Changes to an antibody Fv against a gammaproteobacterial adhesin

Target, the adhesin (residues unprefixed): MRMIFTFIFLLPALALADTTTYLCNYGSYSDQEGNHKVKNKFELNFIVDKDTSKSYLLGNNGSSEVKLFESSDQLAFIEITATGNLMTTAIDSKFNSVHSRNSIMFGEMLPSQYYGKCEVK

Starting Fv (heavy chain H:, light chain L:, each numbered sequentially): VH: EVQLVESGGGLVQPGGSLRLSCAASGFTFDGYVMHWVRQAPGKGLEWVASIYPDSSPTSYADSVKGRFTISADTSKNTAYLQMNSLRAEDTAVYYCARSYAEGVASPGDTYNAFDYWGQGTLVTVSS VL: DIQMTQSPSSLSASVGDRVTITCRASQSIDKALAWYQQKPGKAPKLLIYSASRLYSGVPSRFSGSRSGTDFTLTISSLQPEDFATYYCQQYLSSLYTFGQGTKVEIK

Folding the sequences together gives this model.
């Protein structure tokens, strides 16, 4: 975000220039039973706060602090749930996204991987 | 072992108030959504309210919205239902139940069935 | 909000019978449907989640299926301990709704 992000902090939006939001929507997923279409909206809202160097995920069930790992070509967000499950989200330079869930519930391994796209707000 | 123990039920007059408690043990409390479900005598199950861990989004059935408040204290592993402006039709056994909270984002609530229920506490609203 | 219409409201059956209970959602809930069993004076117990997945410890004579917004609980060979009231429940959204219940009685 070079020349494009410079314009954001030049105006009364200084508070907005201190955060970047990635809004991701997922239209399909795969699990142990194969590939499926997402039938109900699945949306993830990642907020990167530059002032605190912290990142947050806002989802349909609440919010949590997440870890951000950046490289030149991608972002990765990691949520560790209260029960110790890992949820990961990758966003590439074209804003394609993969959200992976390694869940253990009811004594079962319930993995899934969601595919979608993000937009910067 | 998982336990959910409701308390605080009793007899109350119409317009009165009660606070129900659901004490939880044997599991990671803030990994679960807590629910209140009621059952009037001889009737079916009616969901009342839910509270999500940590971010505390709440939801209420239309029949109780504005009168009941669900809350939780994660330091005490306890969920609460504050019931105000009670009516005769609020007479029921009140159950607490849990469902698994699969992080702050769940792609369709596929695994959010209520897998454990308390024994219930009776609330009677009568003159 | 999502309405769950359960039928029948009661049925009489004999031990060994195949019992079928249905539940219809007023709109798509995907597979976010549970079935519960409740005996008199006791809390409900989870039988089926995700429309068709058997909860741990539940006998294999219980099964669930989905066709669109129509959901079915089947007991392949009714046992004496299966006489109870059965509820379906949608959990797609944070506004959970139950069917009205089906009482299964001895014929």
């Amino acid at each position: 975000m070079r020349m494009i992000f410079t314009f954001i902090f030049l105006l009364p939006a200084l508070a907005l220039a201190d955060t970047t939001t990635y809004l991701c929507n997922y239209g399909s997923y795969s699990d142990q039973e194969g590939n499926h279409k997402v039938k109900n909206k699945f949306e993830l809202n990642f907020i990167v706060d530059k002032d605190t160097s912290k990142s947050y995920l806002l989802g349909n069930n609440g919010s949590s602090e997440v870890k951000l790992f950046e490289s030149s070509d991608q972002l990765a967000f990691i949520e560790i749930t209260a029960t110790g499950n890992l949820m990961t989200t990758a966003i590439d330079s074209k804003f394609n996204s993969v959200h992976s869930r390694n869940s253990i519930m009811f004594g079962e391994m319930l993995p899934s991987q969601y595919y979608g796209k993000c937009e910067v707000k | 072992e998982v336990q959910l123990v409701e308390s605080g039920g009793g007899l109350v007059q119409p317009g009165g108030s009660l606070r129900l408690s659901c004490a939880a043990s044997g599991f990671t409390f803030d990994g679960y959504v807590m629910h209140w479900v009621r059952q009037a005598p001889g009737k079916g199950l009616e969901w009342v309210a839910s509270i999500y861990p940590d971010s505390s989004p709440t939801s209420y059935a239309d029949s109780v919205k504005g009168r009941f408040t669900i809350s939780a204290d994660t330091s005490k592993n306890t969920a609460y239902l504050q019931m105000n402006s009670l009516r005769a039709e609020d007479t029921a056994v009140y159950y607490c139940a849990r469902s698994y909270a699969e992080g702050v984002a769940s792609p369709g609530d596929t695994y959010n069935a209520f897998d454990y229920w308390g024994q219930g506490t009776l609330v009677t609203v009568s003159s | 909000d999502i309405q769950m219409t359960q039928s029948p409201s009661s049925l009489s059956a004999s031990v060994g019978d195949r019992v079928t209970i249905t539940c219809r959602a007023s709109q798509s809930i995907d597979k976010a449907l549970a079935w519960y069993q409740q005996k008199p004076g006791k809390a409900p117990k989870l039988l089926i989640y995700s429309a068709s997945r058997l909860y741990s410890g539940v006998p294999s004579r219980f099964s669930g299926s989905r066709s669109g917004t129509d959901f079915t609980l089947t007991i392949s060979s009714l046992q004496p301990e299966d006489f109870a009231t059965y509820y379906c429940q949608q959990y797609l959204s944070s506004l959970y709704t139950f069917g009205q219940g089906t009482k299964v009685e001895i014929k």

All structures and binding changes here are computed predictions, not laboratory measurements.

1. H:Tyr52Thr, H:Gly108Pro and L:Leu95Ser together raise predicted affinity. In CDR-H2, H:Thr52 still packs on Asn61 but lacks the tyrosine's hydrogen bond. H:Pro108 only grazes Asn60, and L:95 makes no steady contact before or after. Elsewhere, H:Asp54 and H:Glu102 gain hydrogen bonds to the Ser63 backbone and Asn85, while the H:Glu102 salt bridge to Arg101 goes. Proline may stiffen CDR-H3, but no single change can be credited. This mutant becomes the parent.

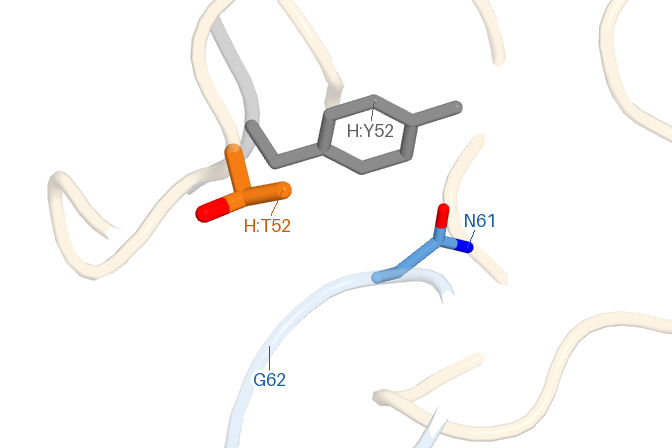
H:Tyr52Thr near Asn61 and Gly62, with the old side chain gray, the new one orange and target residues blue. Here and below, any dashes link polar atoms that lie close in one sampled model; the text counts only contacts that most of the models share.

2. H:Gly103Ala, L:Ser28Arg and L:Tyr55Lys make predicted binding much weaker. In CDR-H3, H:Ala103 gains packing on Met87 and a backbone hydrogen bond to Asn61, but neighboring H:Glu102 loses its backbone bond to Arg101. L:Arg28 loses serine's faint touch on Asn40. L:Lys55 gives up the tyrosine's packing on Phe106, a plausible cost because lysine lacks an aromatic face. The parent stays.

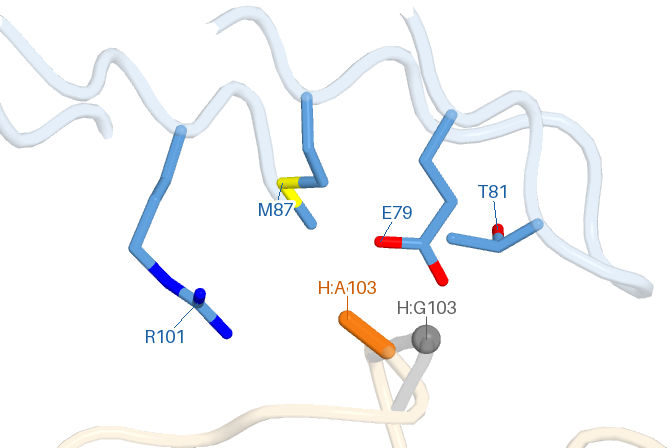
H:Gly103Ala with Glu79, Thr81, Met87 and Arg101.

3. Predicted affinity after H:Gly103His and H:Val104Leu is sharply reduced. In the parent, H:Val104 lies against Leu57 and Gly62 through Ser64, its backbone bonded to Asn60, Asn61 and Glu79. Larger side chains may crowd this stretch, but the mutant has no reliable pose from which to read contacts. Neither change is kept.

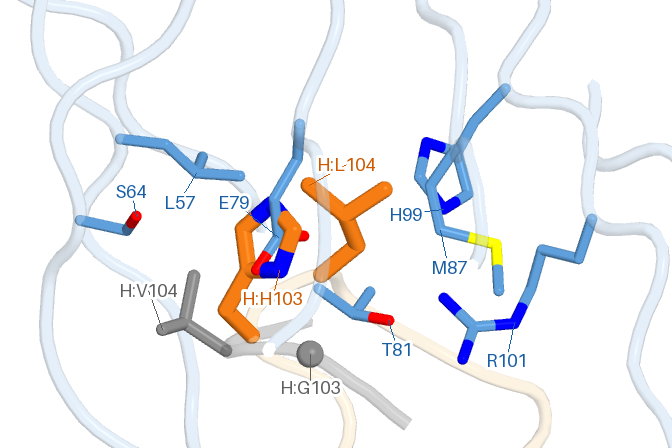
H:Val104Leu and H:Gly103His laid onto the parent's pose, with Leu57, Ser64, Glu79, Thr81, Met87, His99 and Arg101.

4. With H:Gly103Ile, H:Ser106Arg and H:Pro107Ile, predicted affinity falls. The pose shifts, and H:Ile103 takes the Leu57 patch that H:Val104 occupied. H:Arg106 trades serine's hydrogen bonds to Asn60 and Asn61 for bonds to Ser103 and the Leu110 backbone, bringing its positive charge near Arg101. H:Ile107 keeps Phe42 and reaches Asn40 but loses proline's packing on Arg101 and Tyr114. The rearranged loop seems a poorer fit, and the parent stays.

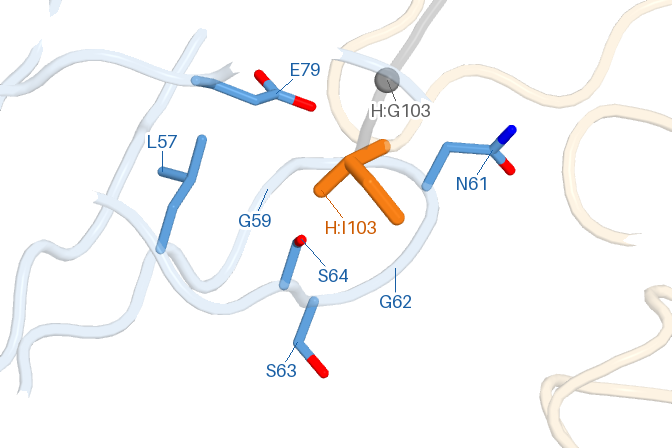
H:Gly103Ile with Leu57, Gly59, Asn61 through Ser64, and Glu79.

5. For H:Tyr32Phe with L:Leu92Tyr, the predicted binding verdict is favorable. In CDR-H1, H:Phe32 packs on Thr83, where tyrosine had no steady contact. In CDR-L3, L:Tyr92 gives up leucine's packing on Asn40 and just brushes Lys39. H:Tyr100 exchanges its hydrogen bond to Thr83 for one to the Phe106 backbone and packs on that residue, while H:Glu102 regains the Arg101 salt bridge. These gains may outweigh the lost CDR-H2 contacts with Asn61 and Ser63. Both changes enter the parent.

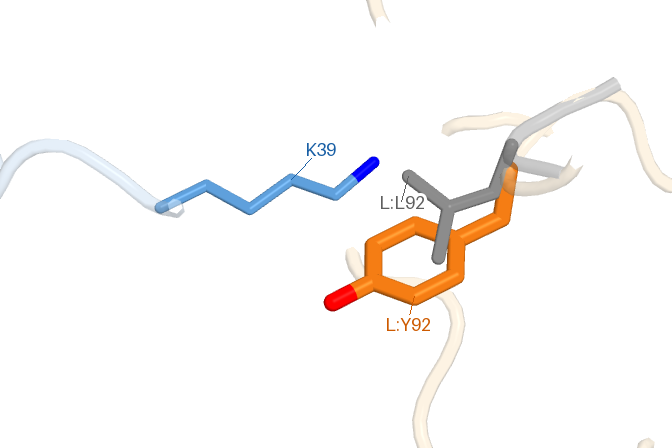
L:Leu92Tyr near Lys39, with the old binder laid onto the new pose.

6. Here is what H:Tyr100Ile and L:Tyr49Asn do to predicted affinity: they lower it greatly. H:Ile100 still packs on Met105 and Phe106, but has no hydroxyl to offer the Phe106 backbone. Framework residue L:Asn49 likewise keeps Phe106 while losing the hydrogen bond to Glu108. Packing alone appears insufficient for this pair, which is dropped.

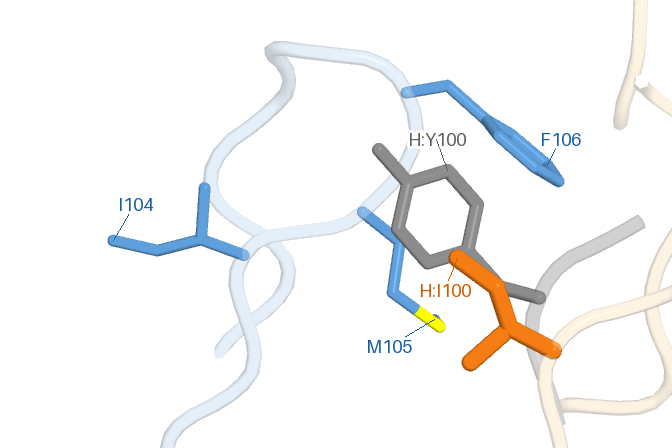
H:Tyr100Ile with Ile104, Met105 and Phe106.

7. H:Ser56Gly leaves predicted binding about the same. This CDR-H2 position has no steady target contact with either residue, so the serine side chain probably contributes little. The parent keeps serine.

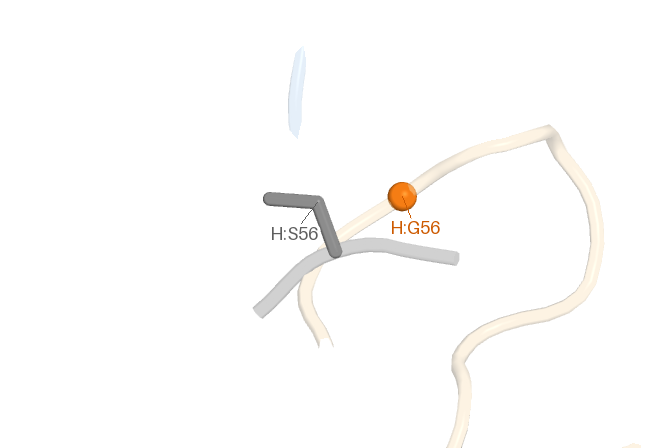
H:Ser56Gly, with no target residue close enough to draw.

8. Affinity after H:Thr110Gly is predicted to improve. Neither residue makes steady contact with the target. Elsewhere, L:Tyr92 gains a hydrogen bond to Asn40 as H:Asp109 loses its own, and H:Pro108 stops packing on Asn60. Glycine's backbone freedom may help CDR-H3 settle, though the contacts do not clearly explain the gain. This mutant is the new parent.

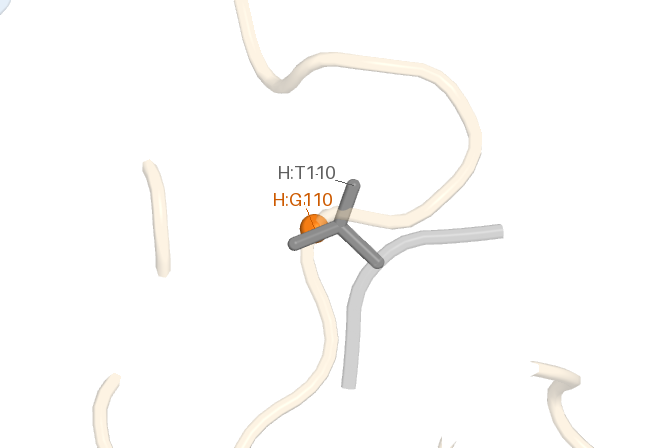
H:Thr110Gly, with no target residue within drawing range.

9. When H:Asp30Thr, H:Phe32Asp and H:Gly103Asp are introduced, predicted affinity falls steeply. H:30 grazes Ala82 either way, while H:Asp32 loses the ring's packing on Thr83. H:Asp103 forms a salt bridge with Arg101 but also presses against negatively charged Glu79, and the flanking H:Glu102 and H:Val104 lose backbone bonds to Arg101 and Glu79. Repulsion and lost packing may both contribute. The parent stays.

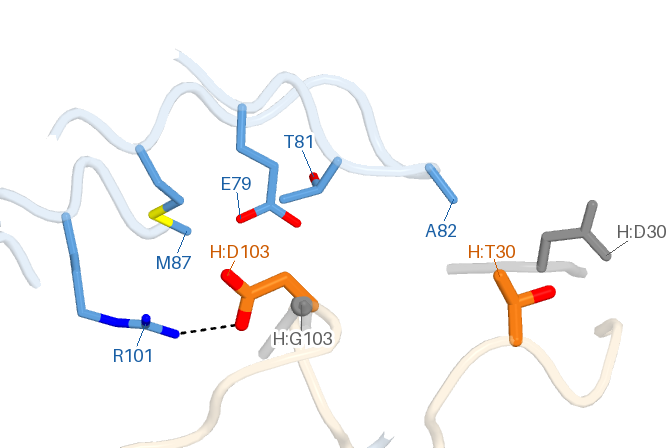
H:Gly103Asp and H:Asp30Thr with Glu79, Thr81, Ala82, Met87 and Arg101.

10. Looking at H:Val104Ile, H:Pro107Ile and H:Pro108Tyr, the predicted verdict is strongly unfavorable. H:Ile104 packs along the Leu58 to Ser64 stretch but loses Leu57 and the backbone pairing with Asn60 and Asn61. The prolines covered Asn40, Lys41, Phe42, Arg101 and Tyr114, whereas their replacements only skim Phe42 and Tyr114. Proline rings probably supply both a compact packing surface and a fixed loop shape. None of the changes is kept.

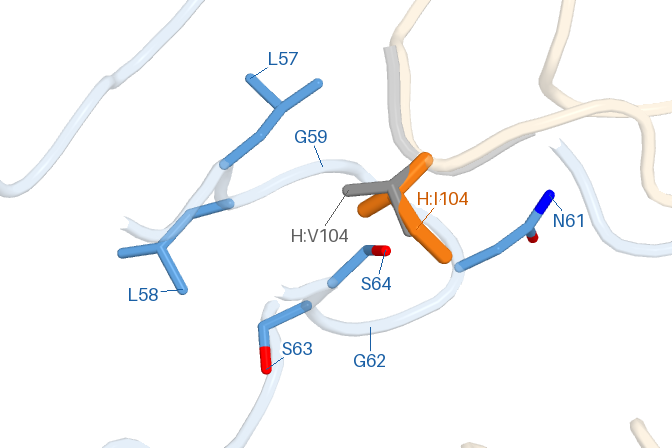
H:Val104Ile with Leu57 through Gly59 and Asn61 through Ser64.

11. H:Thr28Glu and H:Ala113Glu lower predicted affinity considerably. The glutamates retain packing on Ala82 and Phe106, respectively, but neither finds a charged partner. H:Asn112 loses Phe106 and L:Tyr92 loses its Asn40 bond, although H:Tyr111 gains Met105 and Leu110. Placing unpaired charge against nonpolar side chains is a possible cost. The parent stays.

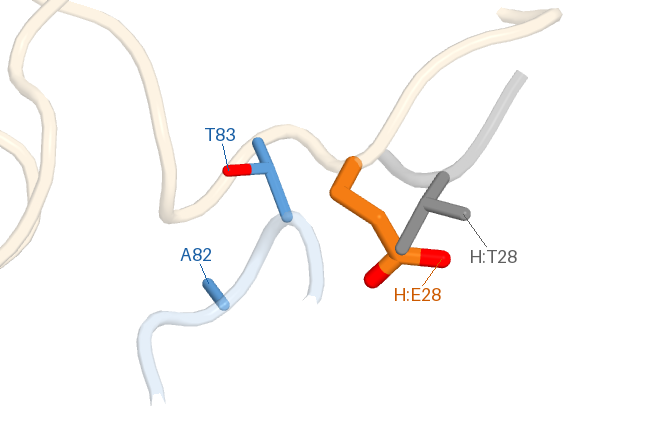
H:Thr28Glu with Ala82 and Thr83.

12. H:Ala105Asp and L:Tyr92Thr make modelled binding far weaker. Alanine packs on Leu44 and bonds through its backbone to Glu79 and Arg101. Aspartate adds an Arg101 salt bridge, but loses the Glu79 bond and puts its charge near that acid, among Leu44, Leu57 and Met87. This largely greasy pocket likely suits a carboxylate poorly. L:Thr92 also loses the hydrogen bond to Asn40. Both changes are discarded.

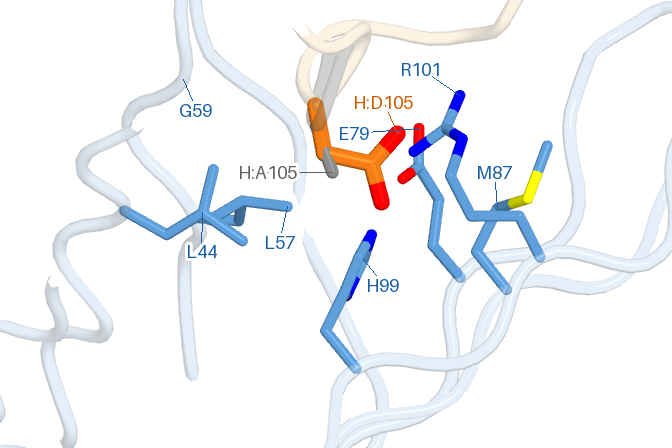
H:Ala105Asp with Leu44, Leu57, Gly59, Glu79, Met87, His99 and Arg101.

13. Predicted affinity after H:Asp30Val, H:Ala105Glu and L:Tyr49Phe is greatly reduced. H:30 remains marginal at Ala82. H:Glu105 reaches Phe42 and hydrogen-bonds to Asn60 but, like aspartate, loses the backbone bond to Glu79. L:Phe49 packs on Phe106 and Leu110 yet cannot bond to Glu108, and H:Asn112 and H:Ala113 both leave Phe106. Buried charge and the missing hydroxyl are both suspects. The parent stays.

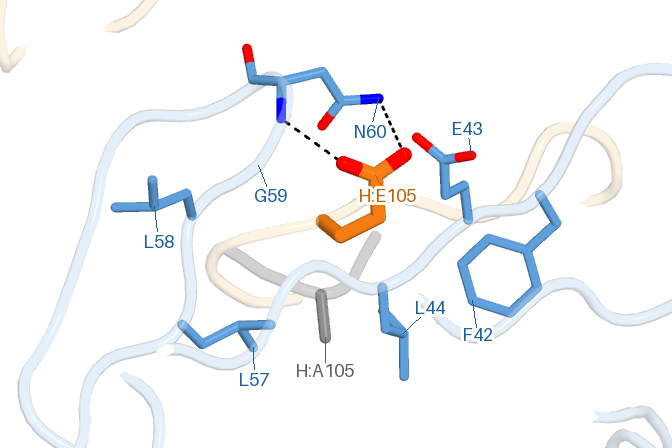
H:Ala105Glu with Phe42 through Leu44 and Leu57 through Asn60.

14. With H:Tyr100Leu alone, predicted affinity drops sharply. Leucine keeps Met105 but loses both the packing and the hydrogen bond at Phe106, and H:Asn112 and H:Ala113 lose that residue too. New bonds from H:Asp109 to Tyr29 and Tyr114 do not compensate. Consistent with the isoleucine mutant, tyrosine's ring and hydroxyl seem to secure this side of the interface. The tyrosine is retained.

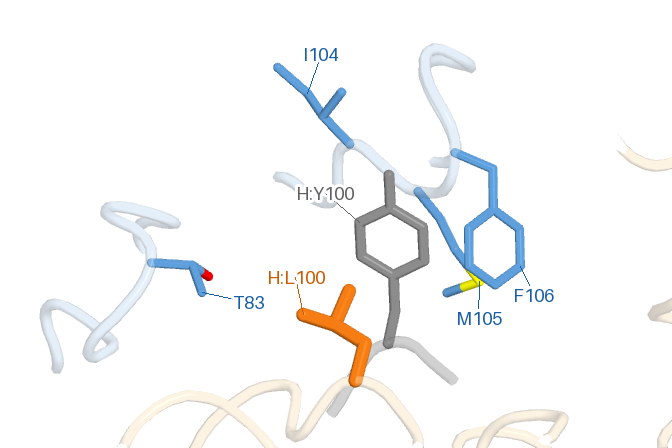
H:Tyr100Leu with Thr83, Ile104, Met105 and Phe106.

15. For H:Gly103His, H:Val104Ser and L:Tyr92His, the predicted verdict is heavily unfavorable. Backbone pairing moves from Asn60 and Asn61 to Gly62 and Ser63 for H:His103, and to Gly59 for H:Ser104. Serine keeps Leu57 and bonds to Glu79 but lacks valine's packing on Ser63 and Ser64. L:His92 preserves the Asn40 bond, which suggests the trouble lies in the displaced heavy-chain loop. The parent stays.

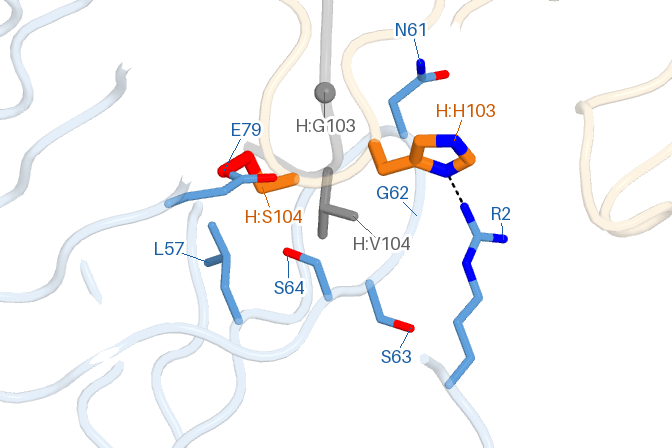
H:Val104Ser and H:Gly103His with Arg2, Leu57, Asn61 through Ser64, and Glu79.

The best design is mutant 8, carrying H:Tyr32Phe, H:Tyr52Thr, H:Gly108Pro, H:Thr110Gly, L:Leu92Tyr and L:Leu95Ser. It has a confidently modelled interface and is predicted to bind far better than the starting Fv.

Its sequence: VH: EVQLVESGGGLVQPGGSLRLSCAASGFTFDGFVMHWVRQAPGKGLEWVASITPDSSPTSYADSVKGRFTISADTSKNTAYLQMNSLRAEDTAVYYCARSYAEGVASPPDGYNAFDYWGQGTLVTVSS VL: DIQMTQSPSSLSASVGDRVTITCRASQSIDKALAWYQQKPGKAPKLLIYSASRLYSGVPSRFSGSRSGTDFTLTISSLQPEDFATYYCQQYYSSSYTFGQGTKVEIK

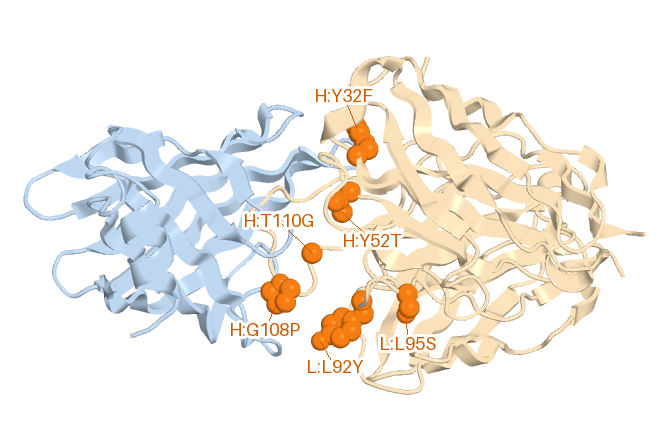
The final complex, with the target pale blue, the binder pale orange and side chains that differ from the start as orange spheres.

The predictions favor a compact CDR-H3 that binds largely through its backbone. H:Gly103, H:Val104, H:Ala105 and H:Ser106 together bond to Asn60, Asn61, Glu79 and Arg101, with valine against Leu57 and alanine against Leu44. H:Glu102 supplies the acid for Arg101, and prolines at H:107 and H:108 cover Phe42 and its surroundings. Glycine is favored at H:110, just off the contact surface.

Around Phe106, the predictions favor tyrosines: H:Tyr100 bonding to its backbone, L:Tyr49 reaching Glu108, and L:Tyr55 adding packing. At the edges, H:Phe32 covers Thr83, L:Tyr92 bonds to Asn40, and L:Lys31 and L:Arg53 pair with Glu33 and Glu108.

They disfavor replacing H:Gly103 or H:Val104, adding acids near Glu79 or Phe106 even when an Arg101 salt bridge results, putting arginine beside Arg101, and removing those prolines or tyrosines. Most of these warnings rest on combined changes, and only the loss of H:Tyr100 is isolated.